User: The target is a STAS/SEC14 domain-containing protein from an uncultured Sphingomonas species.

Target sequence: MPAAQDQPSFHFDVDVDLGVLCVTLRGFWTLETVERYTAALLAHAAVRASDPPLQGVLTDLRAAHLHRATVERALAEFHRRHAPRIARLAVVVRSSLEAEQAFRISVAEETRSFATVEAALQWLA

Starting nanobody, numbered sequentially: QVQLVETGGGSVQAGDSLTLSCAASERLSSLFRIGWYRQVPGKEREPVAALTIVVDKTNYADSVEGRFTISRDNAKNTMYLRMSSLKPEDTAVYYCAAKKTFLGAGEYDYWGQGTQVTVSS

Modelled complex:
Amino acid sequence: MPAAQDQPSFHFDVDVDLGVLCVTLRGFWTLETVERYTAALLAHAAVRASDPPLQGVLTDLRAAHLHRATVERALAEFHRRHAPRIARLAVVVRSSLEAEQAFRISVAEETRSFATVEAALQWLA
Amino acid sequence: QVQLVETGGGSVQAGDSLTLSCAASERLSSLFRIGWYRQVPGKEREPVAALTIVVDKTNYADSVEGRFTISRDNAKNTMYLRMSSLKPEDTAVYYCAAKKTFLGAGEYDYWGQGTQVTVSS
């Protein structure tokens, strides 16, 4: 049975107590996935326009496959053009390859990789 | 399944102090967050205070900051809410709530039955 982590998807959630945007990515992404994701990010930012600024972002990549080069470039370009100023981005990964790809995509002032959500949250707090 | 039992509610006069307890059926360290909500009849529940266990961080609603304090006793699996300088507008049913994991359905997965706090002028 194909596992749910193979279907491309994403989820956003804001933890208001920590001031952290939590992004979970899953599956093997395509350019169509990037278009849906980036539109959803812009819509989410518009809804939050009057909310307090976030202190950081946690992106959980453990259920995502390493992106193809075309997907990586599309994400990197979107973030350069549209990303709000973010002081800290924590990425939760299973391997250094995923971490290196995330670092190439990131525009945050400080980006770090972690093996667990708990360690990432401790750094972001 | 986390069970939460609130105790310590009651009637007091404005300016008094009161401490609520929330006993959990498992270790507090197994929870992501535990906290307090309150509800006045006819209004929605509102957050009062929360403790994010993994980072040992407390948050308070603006209306109670400086007057209310969360603490815990890990050996007893119990969280406390110390309420000082109580006002009539603090009158409500107070609920303990817990979230087991950082990612998951809903903001809080488990709720107690509530305890009444009444503050007379």

Advisor: Every structure and effect on binding described here is predicted by computation, not measured.

User: The first trial makes R33H and V55K in the binder. What happens?

Advisor: Arg33 forms salt bridges with the target's Asp15 and Asp17, while Val55 rests against its Leu121, Gln122 and Ala125. The variant is far less likely to bind, by the model, and cannot be placed reliably. Neither mutation can be blamed separately.

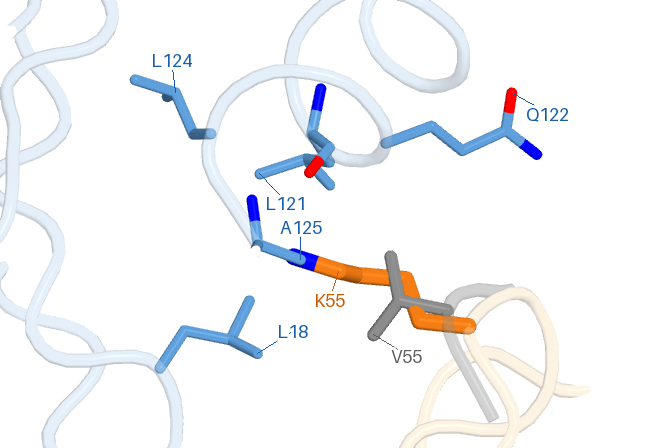
V55K overlaid on the earlier pose near target Leu121, Gln122 and Ala125, with the old side chain gray, the new orange and target residues blue. In every panel, a dashed line is a polar contact in that particular model; the description keeps to bonds found in a majority of the models.

User: What about F32L with N59Y?

Advisor: Phe32 touches target Leu121, and Asn59 touches target Asp17. The modelled interface deteriorates sharply, leaving no dependable contacts to explain why.

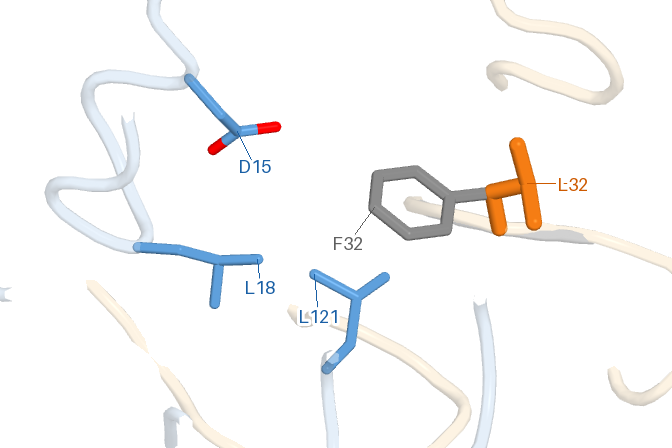
F32L overlaid on the earlier pose, near target Asp15, Leu18 and Leu121.

User: And F32N with V55A?

Advisor: Both original residues touch target Leu121. This variant is expected to be a much weaker binder, with no settled position. Reduced hydrophobic cover over that leucine may contribute.

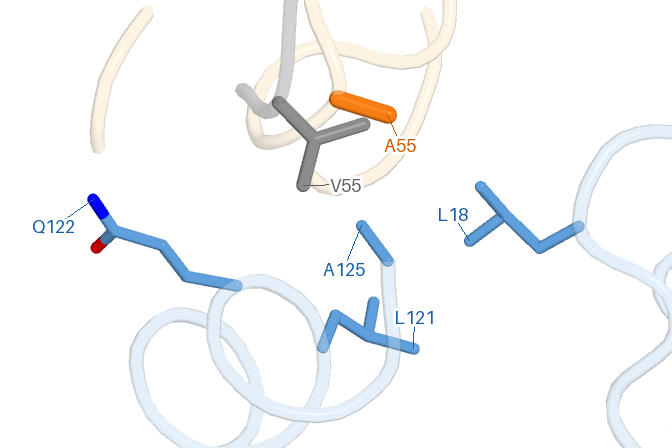
V55A beside target Leu121, Gln122 and Ala125.

User: Suppose F32N comes with N59I instead?

Advisor: Phe32 and Asn59 meet target Leu121 and Asp17, respectively. Predicted binding is again far weaker, and the placement uncertain. Both trials share F32N, but neither isolates it.

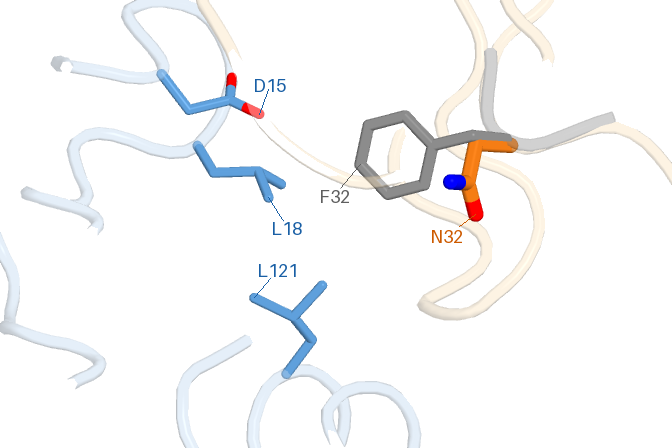
F32N beside target Asp15, Leu18 and Leu121.

User: How do V55R and F102L fare?

Advisor: Val55 sits by the target helix bearing Leu121, and Phe102, in CDR3, contacts target Asp15, Cys22, Val117 and Leu121. By the model, binding becomes far less likely. No trustworthy arrangement emerges, though added charge or a lost ring could disturb these largely nonpolar contacts. The starting sequence remains the working design.

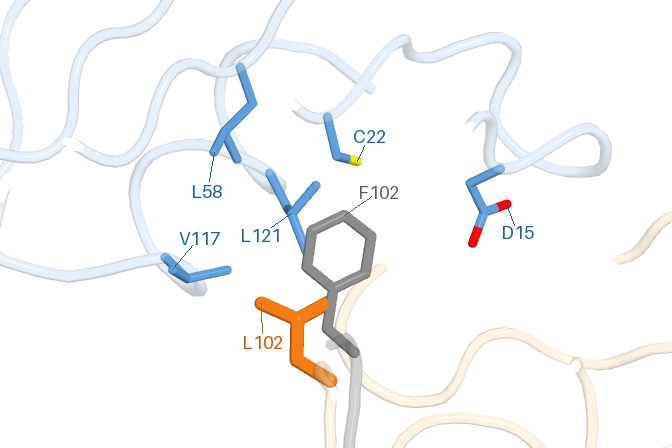
F102L overlaid on the earlier pose, near target Cys22, Val117 and Leu121.

User: What do F102W and Y108K do?

Advisor: Phe102 occupies that patch around target Cys22, while Tyr108 has no consistent target contact. The modelled interface improves, and both mutations enter the working design. Trp102 keeps the old contacts, reaches target Val20 and Leu58, and hydrogen-bonds to Asp15. Binder Leu103 also gains contact with target Asp13. The larger ring plausibly fills the patch better, although Lys108, likewise without a steady partner, could contribute indirectly.

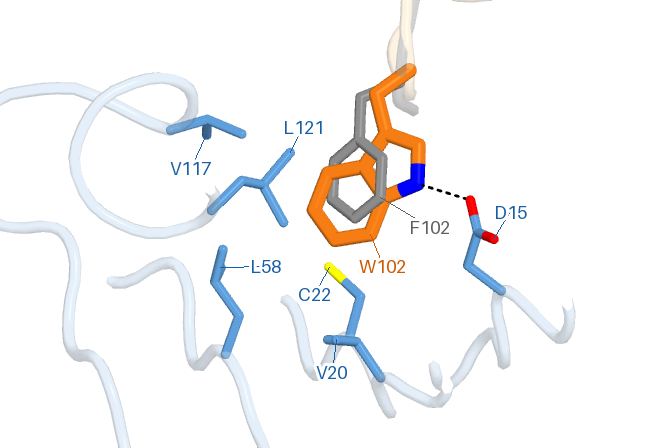
F102W among target Asp15, Val20, Cys22, Leu58, Val117 and Leu121.

User: What about T52R?

Advisor: Thr52, in CDR2, lies against target Leu18. The variant is predicted to bind far more weakly and has no reliable placement. A long, charged side chain may fit poorly beside that leucine.

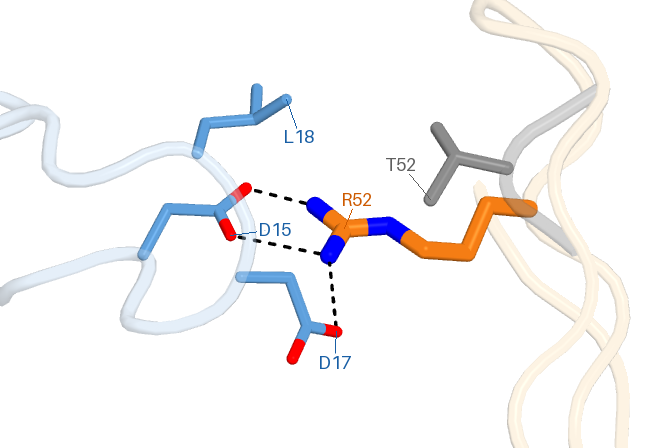
T52R beside target Asp15, Asp17 and Leu18.

User: And R33L alone?

Advisor: Arg33, in CDR1, pairs with target Asp15 and Asp17. With leucine, a much weaker binder is expected. Its contacts are uncertain, but a bulky hydrophobic group may shield those carboxylates from water while offering no polar partner.

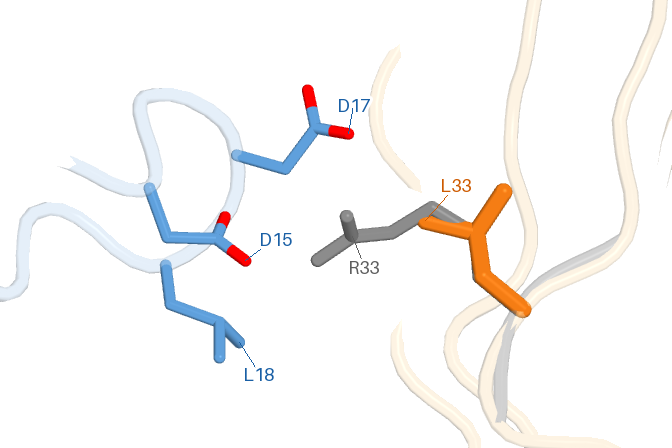
R33L overlaid on the earlier pose, near target Asp15 and Asp17.

User: What does V54F change?

Advisor: Val54 touches target Glu118 and Gln122, and its backbone hydrogen-bonds to Gln122. The modelled interface deteriorates. Phe54 still touches both residues, but the hydrogen bond disappears and binder Val55 loses contact with target Leu121. The ring may nudge CDR2 out of position.

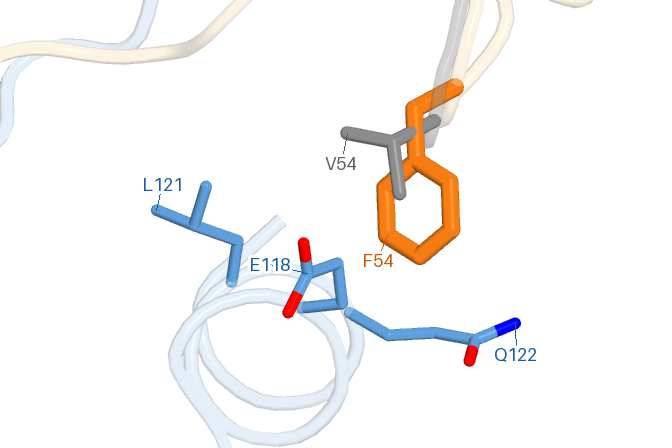
V54F beside target Glu118, Leu121 and Gln122.

User: How does F32Y compare?

Advisor: Phe32 leans on target Leu121. With tyrosine, the nanobody is predicted to bind much more tightly and becomes the working design. Tyr32 keeps that contact and hydrogen-bonds to target Asp15. Binder Trp102 gives up Asp15, including its hydrogen bond, and Val20, but meets target Asp60. Binder Leu103 gains contact with Asp15 and a backbone hydrogen bond to target His11. The added hydroxyl seems to satisfy the aspartate while letting CDR3 resettle.

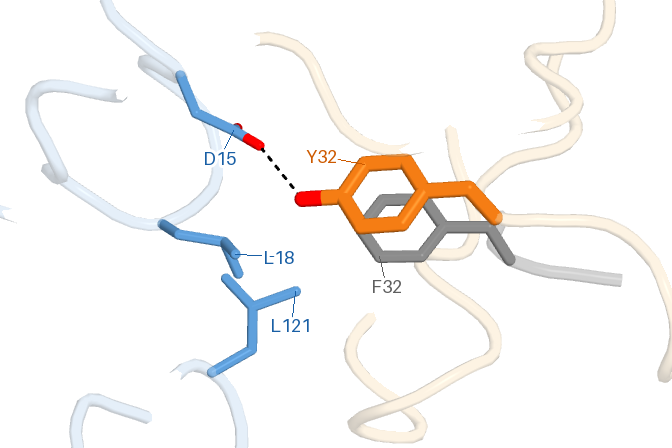
F32Y beside target Asp15, Leu18 and Leu121.

User: What happens with R33S and A105P?

Advisor: Arg33 bridges the two target aspartates, while Ala105 only grazes target His11, Thr24 and Arg26. The model makes binding far less likely and finds no convincing arrangement. Proline might distort CDR3, but its effect cannot be separated from serine's.

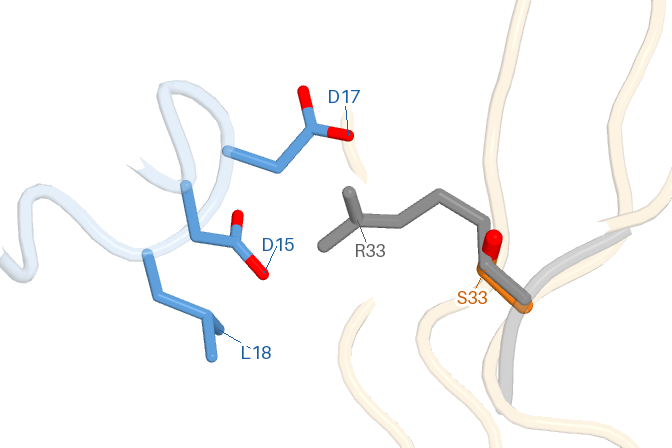
R33S beside target Asp15, Asp17 and Leu18.

User: And R33A?

Advisor: This replaces the same arginine at target Asp15 and Asp17. Predicted binding is about unchanged, and the working design keeps Arg33. Ala33 makes no lasting contact, and binder Asn59 loses a hydrogen bond to Asp17's backbone. The salt bridges therefore appear dispensable here, suggesting that leucine's earlier cost came from what it introduced.

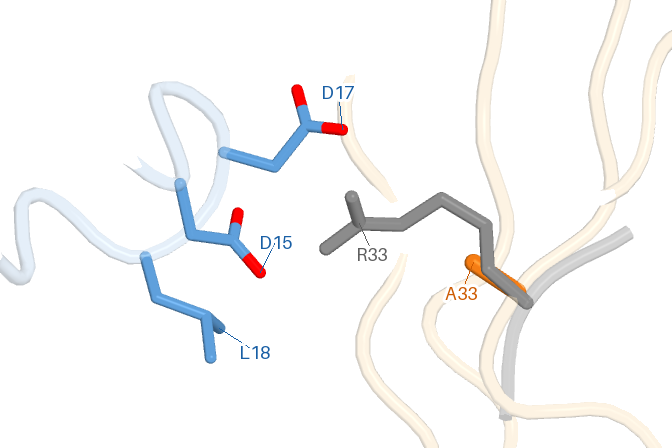
R33A beside target Asp15, Asp17 and Leu18.

User: What about V54T?

Advisor: Val54 now touches only target Glu118. The variant is expected to be a stronger binder, so the working design takes Thr54. It touches the same glutamate, so the contacts do not explain the gain. A polar side chain of valine's size may simply suit that charged neighbour.

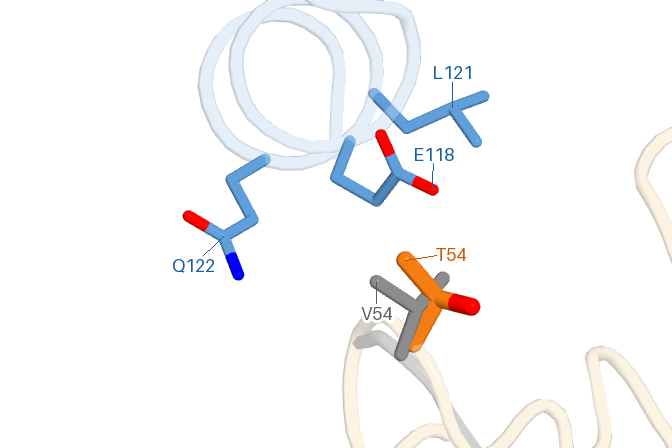
V54T beside target Glu118, Leu121 and Gln122.

User: How does G104K fare?

Advisor: Gly104 hydrogen-bonds through its backbone to target Thr24. The modelled interface deteriorates greatly. Lys104 merely brushes target His11 and Thr24, and the backbone hydrogen bonds from binder positions 103 and 104 vanish, although Ala105 gains contact with His11. Glycine probably lets the loop lie close to the target's strands.

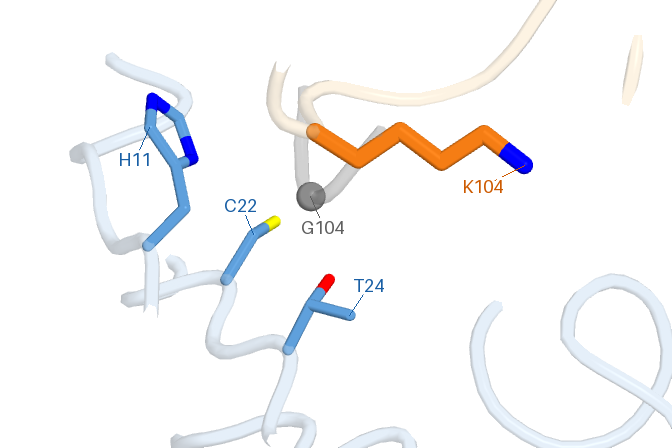
G104K beside target His11, Cys22 and Thr24.

User: What does R33K do?

Advisor: Arg33 still pairs with target Asp15 and Asp17. The variant is about as likely to bind, by the model, and arginine stays. Lys33 keeps both salt bridges, consistent with its shared positive charge.

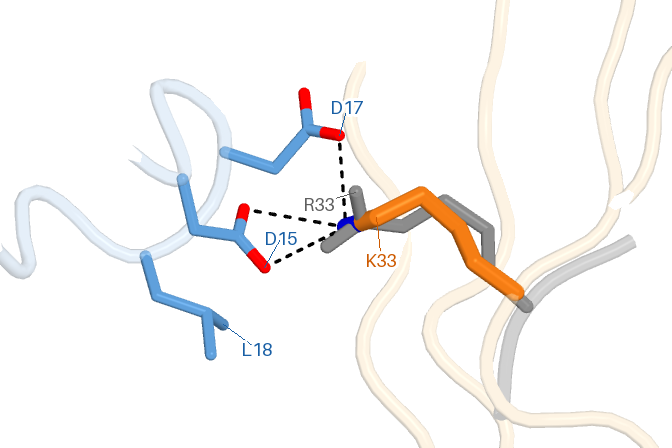
R33K beside target Asp15, Asp17 and Leu18.

User: And R33Y?

Advisor: Arginine's partners are again those two aspartates. The tyrosine variant is predicted to bind far more weakly, with no clear placement. Since alanine and lysine are tolerated while leucine and tyrosine are not, the likely problem is bulk without positive charge.

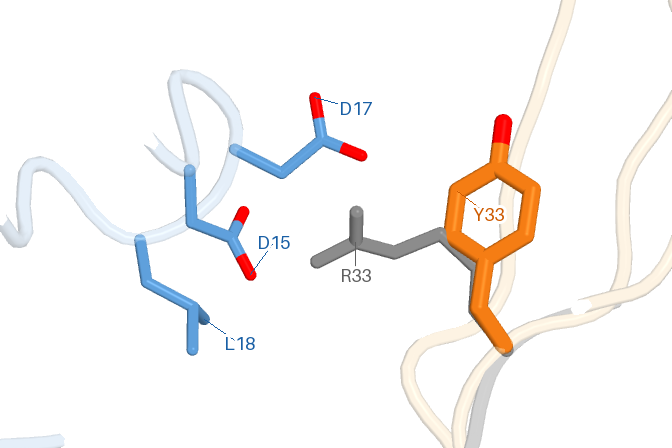
R33Y overlaid on the earlier pose, near target Asp15 and Asp17.

User: Which design is best overall?

Advisor: The one carrying F32Y, V54T, F102W and Y108K. It is expected to be a much stronger binder than the start, and its interface is modelled with confidence.

Final sequence: QVQLVETGGGSVQAGDSLTLSCAASERLSSLYRIGWYRQVPGKEREPVAALTITVDKTNYADSVEGRFTISRDNAKNTMYLRMSSLKPEDTAVYYCAAKKTWLGAGEKDYWGQGTQVTVSS

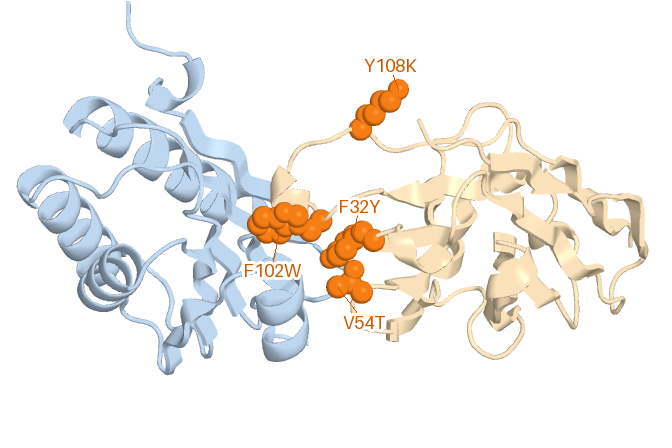
The final complex, with the target pale blue, the binder pale orange and side chains that differ from the start as orange spheres.

User: What does this target want from a binder?

Advisor: The predictions favor aromatic residues at binder positions 32 and 102. Tyr32 covers target Leu121 while hydrogen-bonding to Asp15. Trp102, introduced only alongside Lys108, spans target Cys22, Leu58, Asp60 and Val117. Next to it, binder Leu103 and Gly104 offer backbone hydrogen bonds to target His11 and Thr24.

In CDR2, they favor a small, polar Thr54 by target Glu118. The binder also retains Val55 against target Leu121, Gln122 and Ala125, and Lys57 and Asn59 at target Asp17. Binder position 33 accepts arginine, lysine or alanine.

They disfavor bulky uncharged side chains at 33, arginine at 52, phenylalanine at 54 and lysine at 104. Smaller residues at 32 or 102 and replacements for Val55 also look risky, though that evidence comes only from paired mutations.